A tryptophan, with its broad indole ring, marks one end of a long, mostly helical site on Gam, a protein from Enterobacteriaceae. Here Gam is the target of a 94-residue minibinder, and each mutant is compared with the best design so far. All structures and outcomes come from computation, and none has been measured in the laboratory.

The target sequence is: MMPAYAIYDAIEQQRIDADVINAMREEEEKELSEWFSGAIKPRFIQSAVLTALGSRADEKAVNNAFDVCSIEELVAEFTQKLSDEIARQQQKINDSFRN

The starting binder is: SNKYDDLIKELKDKIKEDPSTPEVKKAKEKAIKKIDKIAKSGSEEDIIKALALLAIILIFLFILSNIKEEFPGISDEVLAKAEKQFFEMIENFN

Here is the predicted structure of the unmutated complex.
Amino acid sequence: MMPAYAIYDAIEQQRIDADVINAMREEEEKELSEWFSGAIKPRFIQSAVLTALGSRADEKAVNNAFDVCSIEELVAEFTQKLSDEIARQQQKINDSFRN
Amino acid sequence: SNKYDDLIKELKDKIKEDPSTPEVKKAKEKAIKKIDKIAKSGSEEDIIKALALLAIILIFLFILSNIKEEFPGISDEVLAKAEKQFFEMIENFN
């Protein structure tokens, strides 16, 4: 709980134009994207599948299936698109409060 | 039936237990139906693909359930739209 309230007050008192508001939106999008990337990892998904298979696990078959499924591409696409969408929709709501 | 069938059913049931708006529920059902078709094709590679997709869904739902703690300003409407879009991406995944 650092002095975030003082920072908010200072920004609000200055009444900075649309460029600063856009920069704040881009920073929120970056933070959300970084949070998703840290929370979803292909290695974690692969490990979960191997664990669920138990004694039937064939690591080579799982590795091949993960390559064919393009799991890394799915995770990357999801992280980027949903972070972008969430940040943009939330910023629209925040902007309506400020007007 | 074999252990794969029971495991797939357990994961599908957990996904269906997660609360959903009507819009999200429809998209979820379509995604689960596609995964079920992949698993029923019968090859070990397809079964593993289906298990991976089910695991991805459960991890995503867990992440979404915690997102407001990290980003408390996110509205429920925005989260529902994100969840619907996620299931649509799974349905369209090759």

Target residues are labelled as Gam's, as in Gam Trp35; all others belong to the binder. Helix 3 of the binder runs along the site, a loop turns near the tryptophan, and helix 4 runs back along the target.

The first mutant combines p.Ile48Tyr and p.Ala82Phe. Ile48, in helix 3, rests against Gam Ala61, Val62 and Ala65, and Ala82, in helix 4, against Gam Ile86. The pair leaves the predicted hold on the target looser than that of the starting binder. No reliable bound arrangement emerges, so one can only suppose that at least one ring is too bulky for its place.

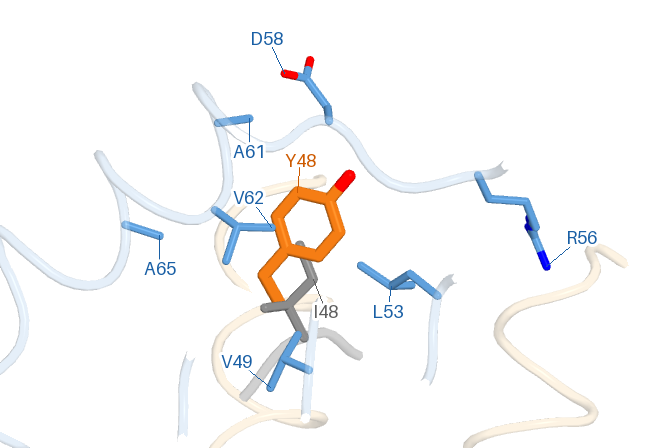
The replacement p.Ile48Tyr near Gam Ala61, Val62 and Ala65, with the old side chain gray, the new one orange and target residues blue. Throughout, dashed lines are the polar contacts of just the one model drawn; the description keeps to bonds found in a majority of the models.

Next come p.Glu70Tyr and p.Ser75Leu. Glu70 ends helix 3 against Gam Trp35, and Ser75, in the loop, makes a backbone hydrogen bond to Gam Gln90. Built from the starting binder, this mutant is predicted to be neither appreciably stronger nor weaker, and it is not kept. Tyr70 still meets the tryptophan, while Leu75 exchanges the hydrogen bond for contact with Gam Ile93. Gain and loss may cancel.

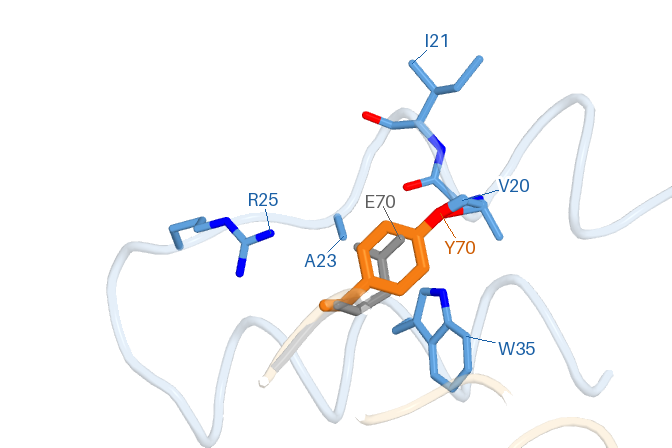
The replacement p.Glu70Tyr near Gam Arg25 and Trp35, with the old binder laid onto the new pose.

Another mutant joins p.Asn2Asp to p.Phe71Ile. Asn2 has no lasting contact with the target, whereas Phe71, in the loop, lies against Gam Glu31, Leu32 and Trp35. Predicted binding suffers, and the complex cannot be modelled with confidence. Loss of the ring is the likelier cause, although it is not tested alone.

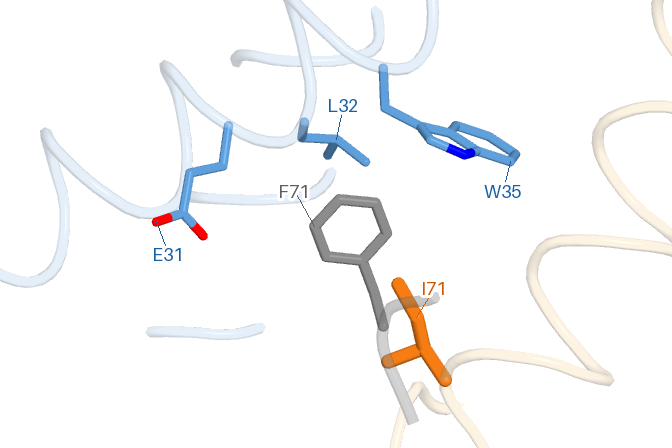
The replacement p.Phe71Ile beside Gam Glu31, Leu32 and Trp35, with the mutant laid onto the earlier pose.

The replacements p.Lys49Arg, p.Leu51Arg and p.Ser75Ala alter residues that meet Gam Cys69, Leu53 and Gln90, respectively. Following these changes, the binder is expected to bind more weakly. Its placement is uncertain, but a charged arginine at position 51 of helix 3 would plausibly make a poor partner for Gam's leucine.

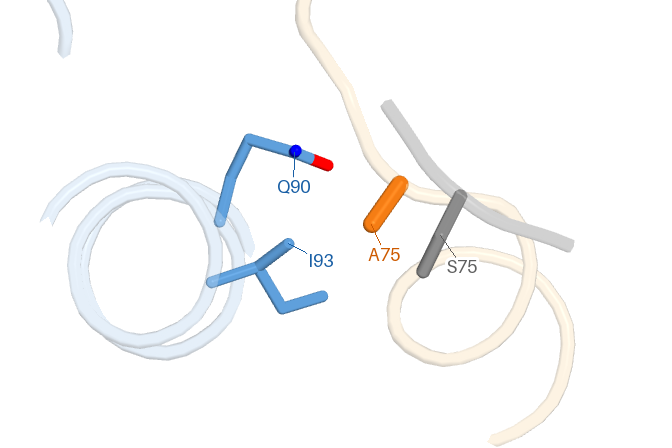
The replacement p.Ser75Ala near Gam Gln90 and Ile93, with the mutant laid onto the earlier pose.

Now consider p.Ile63Ala with p.Phe86Leu. Ile63, in helix 3, touches Gam Trp35, Phe36, Ala39 and Ile40; Phe86, in helix 4, touches Gam Phe78 and Leu82. In this mutant, computed binding is greatly enhanced, and it becomes the best design so far. The smaller side chains keep all those partners except Gam Ala39. Elsewhere, Leu51 gains Gam Val49 and Ser75 loses its hydrogen bond. Less bulk may let the helices settle more comfortably, but neither replacement can be credited separately.

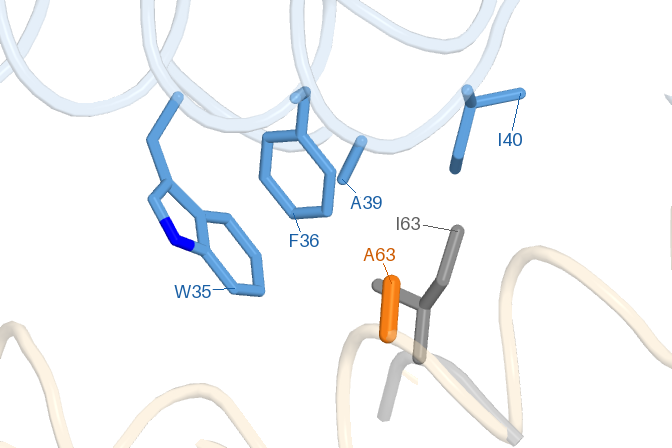
The replacement p.Ile63Ala among Gam Trp35, Phe36, Ala39 and Ile40.

On this background, p.Phe60Leu is paired with p.Phe71Gly. Phe60, midway along helix 3, reaches Gam Phe36, Ile40, Phe78, Thr79 and Leu82, and Phe71 retains its original partners. Predicted binding strength is far lower than for the best design so far. The binder shifts, Leu60 keeps only Gam Ile40 and Phe78, and Gly71 makes no steady contact. Glycine both removes a nonpolar surface and frees the loop, which may account for much of the loss.

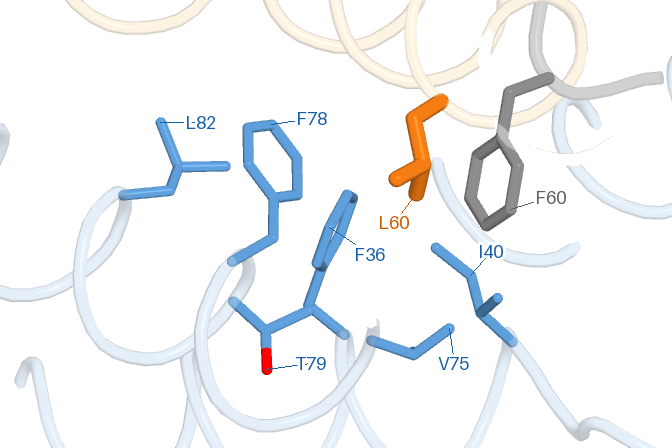
The replacement p.Phe60Leu among Gam Phe36, Ile40, Phe78 and Leu82.

The next mutant carries p.Glu45His in helix 3, p.Ile74Leu in the loop and p.Gln85Trp in helix 4. Glu45 touches Gam Ala65, Ile74 touches Gam Ile86 and Gln90, and Gln85 touches Gam Glu85. Together the replacements leave the modelled hold much looser. Trp85 spreads over Gam Lys81, Leu82 and Glu85, but His45 only grazes the target, Leu74 loses Gam Gln90, and helix 3 gives up contacts at Lys49, Leu51 and Ile56. New packing in one place apparently does not repay disturbance elsewhere.

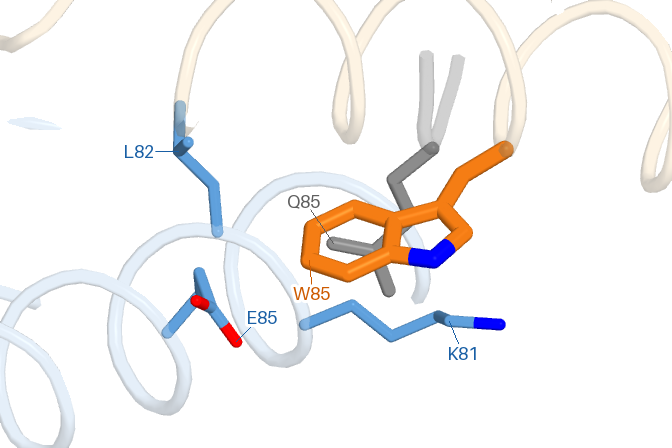
The replacement p.Gln85Trp beside Gam Lys81, Leu82 and Glu85.

Both p.Ile56Asp and p.Ile67Tyr lie in helix 3, where Ile56 meets Gam Ile45 and Phe78, and Ile67 meets Gam Trp35 and Phe36. Built from the best design so far, this mutant is predicted to be much the weaker binder. There is no dependable structure to inspect, but burying aspartate among nonpolar groups is generally costly, because its charge loses water without gaining a partner.

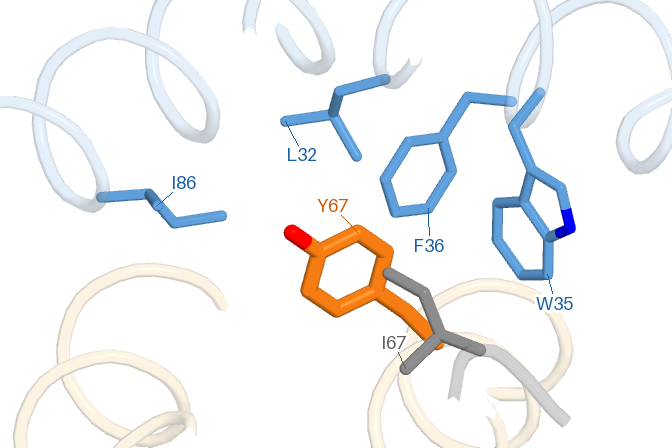
The replacement p.Ile67Tyr near Gam Leu32, Trp35, Phe36 and Ile86.

In the same helix, p.Leu53Asn changes a residue that just brushes Gam Leu74, and p.Phe60Lys changes the ring lying between Gam Phe36 and Phe78. With this pair, predicted binding suffers severely. The binder cannot be placed reliably; the lysine's charge is probably ill suited to such oily surroundings.

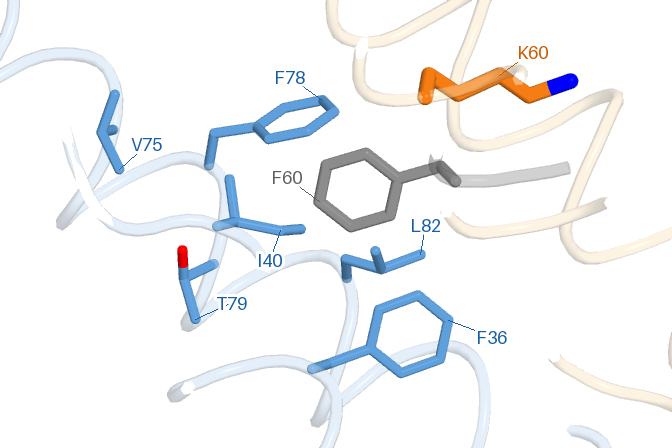
The replacement p.Phe60Lys among Gam Phe36, Ile40, Phe78 and Leu82.

A related mutant couples p.Phe60Lys with p.Ile67Gly, at the isoleucine resting on Gam Trp35 and Phe36. Following these replacements, the binder is expected to bind far more weakly, again without a trustworthy pose. The shared lysine is a natural suspect, though glycine also removes packing and tends to destabilize a helix.

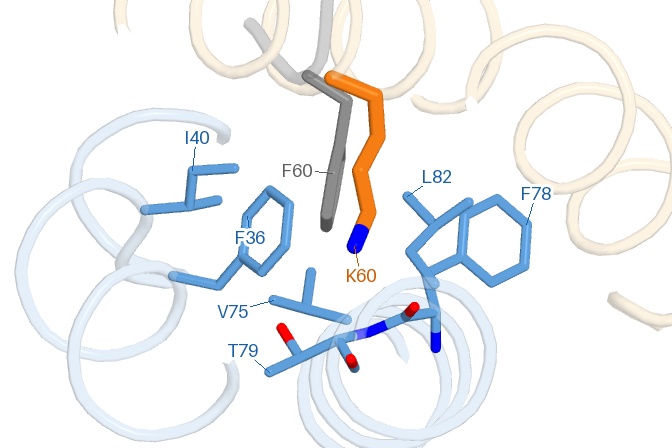
The replacement p.Phe60Lys near Gam Phe36 and Phe78, with the mutant laid onto the earlier pose.

Take next p.Ala52Val, p.Ala63Ile and p.Glu70Ile, all in helix 3. Ala52 touches Gam Phe66, Ala63 touches Gam Trp35, Phe36 and Ile40, and Glu70 lies on Gam Trp35. Predicted binding is enhanced in this mutant, and all three replacements are carried forward. The binder shifts so that Val52 fits among Gam Val49, Val62, Phe66 and Ile71, while Ile70 stays on the tryptophan. Glu10 gains a salt bridge to Gam Arg56 as Lys3 and Tyr4 release that arginine.

Fuller nonpolar packing is a plausible explanation. Notice that the restored Ile63 now only skims Gam Ile40 and Ile45: the same side chain can have different surroundings in a different pose.

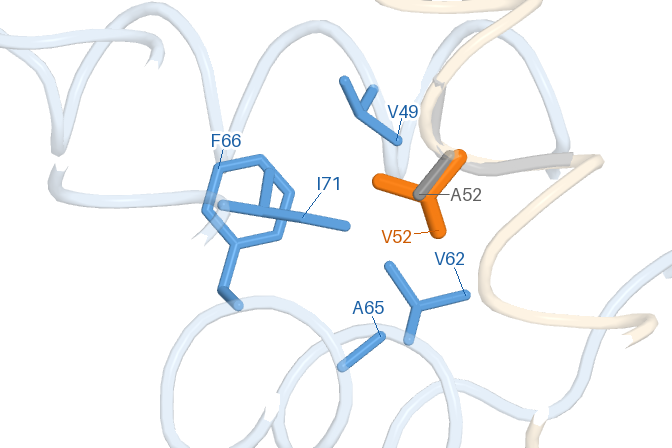
The replacement p.Ala52Val among Gam Val49, Val62, Phe66 and Ile71, with the old binder laid onto the new pose.

The following mutant contains p.Ile59Met, p.Leu86Tyr and p.Phe93Met. Ile59, in helix 3, contacts Gam Ala48 and Val49; Leu86 contacts Gam Phe78; and Phe93, in the tail, contacts Gam Ser70, Ile71 and Leu74. Computed binding strength is far lower than for the best design so far. Without a credible pose, contacts cannot explain this, although a ring at position 86 might bring crowding.

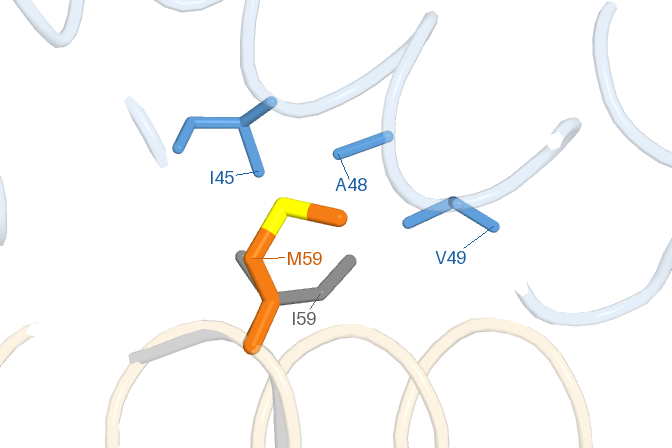
The replacement p.Ile59Met near Gam Ile45, Ala48 and Val49, with the mutant laid onto the earlier pose.

In p.Val52Leu with p.Ile74Leu, the residues replaced are the valine in Gam's nonpolar cluster and the loop isoleucine against Gam Ile86 and Gln89. These changes leave the predicted hold looser. Leu74 keeps the same partners, whereas Leu52 trades Gam Val49 for Gam Ala65, and nearby Ala55 and Ile56 lose contacts. Leucine may be too long for position 52, although altered branching at position 74 could also matter.

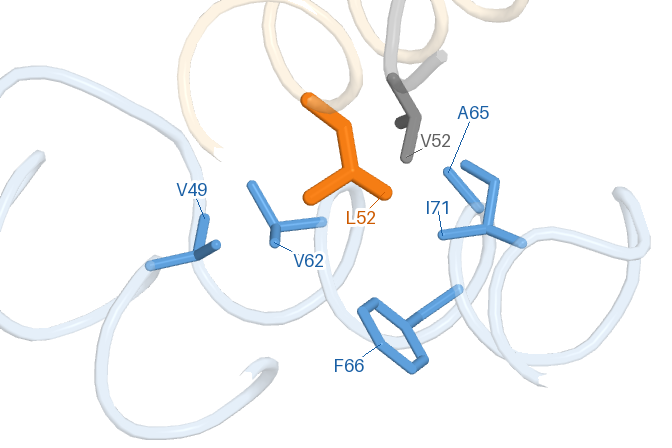
The replacement p.Val52Leu among Gam Val49, Val62, Ala65, Phe66 and Ile71.

Another mutant combines p.Ala55Gln and p.Phe60Leu in helix 3. Ala55 lies against Gam Val49 and Leu53, and Phe60 now against Gam Ile45, Val75 and Phe78. Built from the best design so far, it is predicted to be the stronger binder and takes its place. Gln55 adds Gam Ala52, probably through the nonpolar part of its longer side chain. Leu60 keeps only Gam Phe78 and Val52 loses some packing, but Ile59, Ile63 and Ile90 settle onto Gam Ile45, Ile40 and Leu74, respectively.

Leucine is therefore acceptable at position 60 here. This points toward Gly71 as the trouble in the earlier Leu60 mutant, though the backgrounds differ.

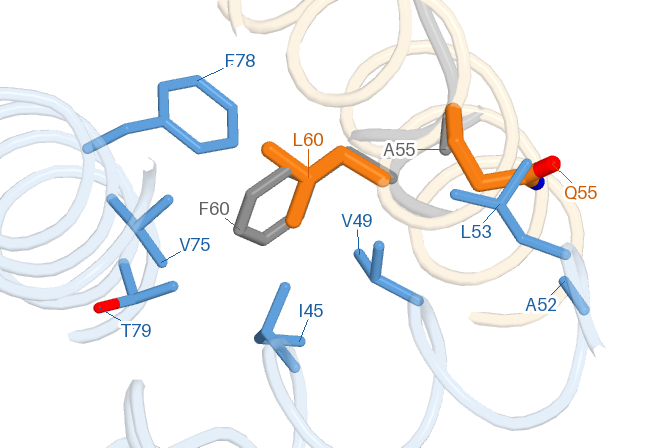
The replacements p.Phe60Leu and p.Ala55Gln near Gam Val49, Ala52, Leu53 and Phe78.

The replacements p.Lys49Arg and p.Ile67Val in helix 3, with p.Val78Lys in helix 4, affect residues touching Gam Cys69, Phe36 and Gln89, respectively. Modelled binding suffers greatly. Lys78 forms a salt bridge with Gam Glu85, but Arg49 scarcely reaches the target, Val67 moves to Gam Ile86, and Ile70 leaves Gam Trp35. The ion pair seems unable to make up for the lost packing.

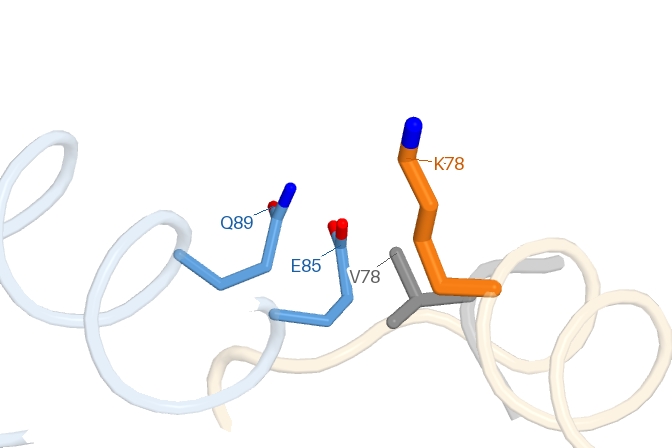
The replacement p.Val78Lys beside Gam Glu85 and Gln89.

Consider p.Leu53Tyr with p.Phe71Glu. The binder's Leu53 now touches Gam Ile71, while its Phe71 spans Gam Leu32, Phe36, Ile86 and Gln90. Following these replacements, it is expected to bind much more weakly. Tyr53 makes only glancing contact, and Glu71 none that persists. As with isoleucine and glycine at position 71, the missing ring is a likely cause.

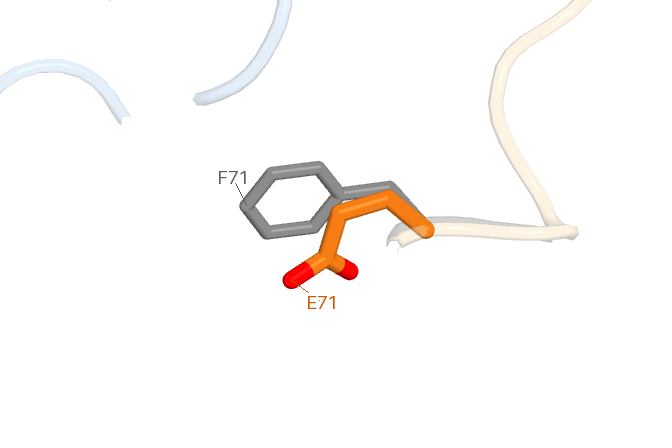
The replacement p.Phe71Glu, with the old binder laid onto the new pose and no Gam residue close enough to draw.

A further mutant pairs p.Ile56Met with p.Val78Asn. Ile56 sits against Gam Phe66 and Val75, and Val78 against Gam Gln89. Predicted binding is diminished. Asn78 keeps its partner, but Met56 exchanges Gam Phe66 for Gam Leu74. Val52 and Leu60 gain contacts while Leu51, Ile59 and Ile70 lose them, suggesting that helix 3 is seated less favorably overall.

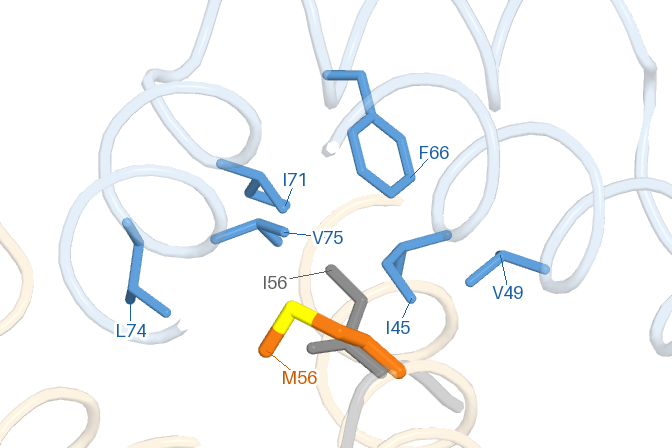
The replacement p.Ile56Met among Gam Phe66, Leu74 and Val75.

The best design overall is thus the one formed on adding p.Ala55Gln and p.Phe60Leu. It also carries p.Ala52Val, p.Glu70Ile and p.Phe86Leu, with position 63 back at isoleucine. Its interface is modelled with confidence, and it is predicted to bind far better than the starting binder.

Its sequence is: SNKYDDLIKELKDKIKEDPSTPEVKKAKEKAIKKIDKIAKSGSEEDIIKALVLLQIILILLFILSNIKEIFPGISDEVLAKAEKQLFEMIENFN

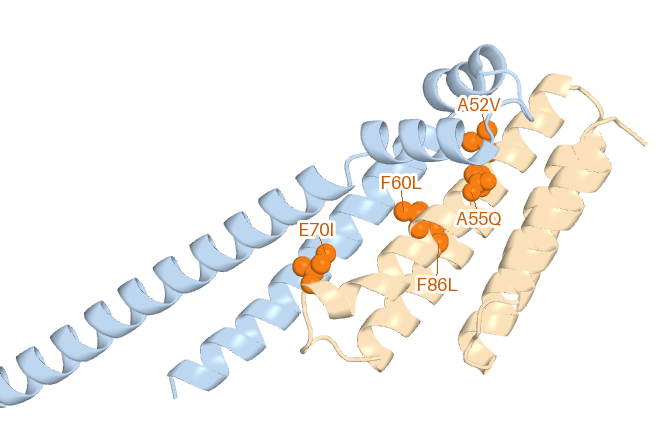
The whole final complex, with Gam pale blue, the binder pale orange and side chains that differ from the start as orange spheres.

Against Gam, the predictions favor a long nonpolar face built largely from medium-sized side chains. In helix 3, Ile48, Val52 and Ile56 cover the region of Gam Val62, Phe66 and Ile71, while Leu51, Gln55 and Ile59 cover the stretch from Gam Ile45 to Gam Leu53. Leucines at positions 60 and 86 suit Gam Phe78, and isoleucines at 67 and 70 suit Gam Phe36 and Trp35. The favored design keeps a phenylalanine at 71 to bridge Gam's helices, Ile74 beside it, and Phe93 in the tail. Charge has a place at the edge, where Glu10 meets Gam Arg56.

Because every mutant carries several replacements, these preferences remain inferences. With that caution, the predictions argue against charge at positions 51, 56, 60 and 71, against shrinking the side chains at 67 and 71, and against adding large rings where smaller residues already fit.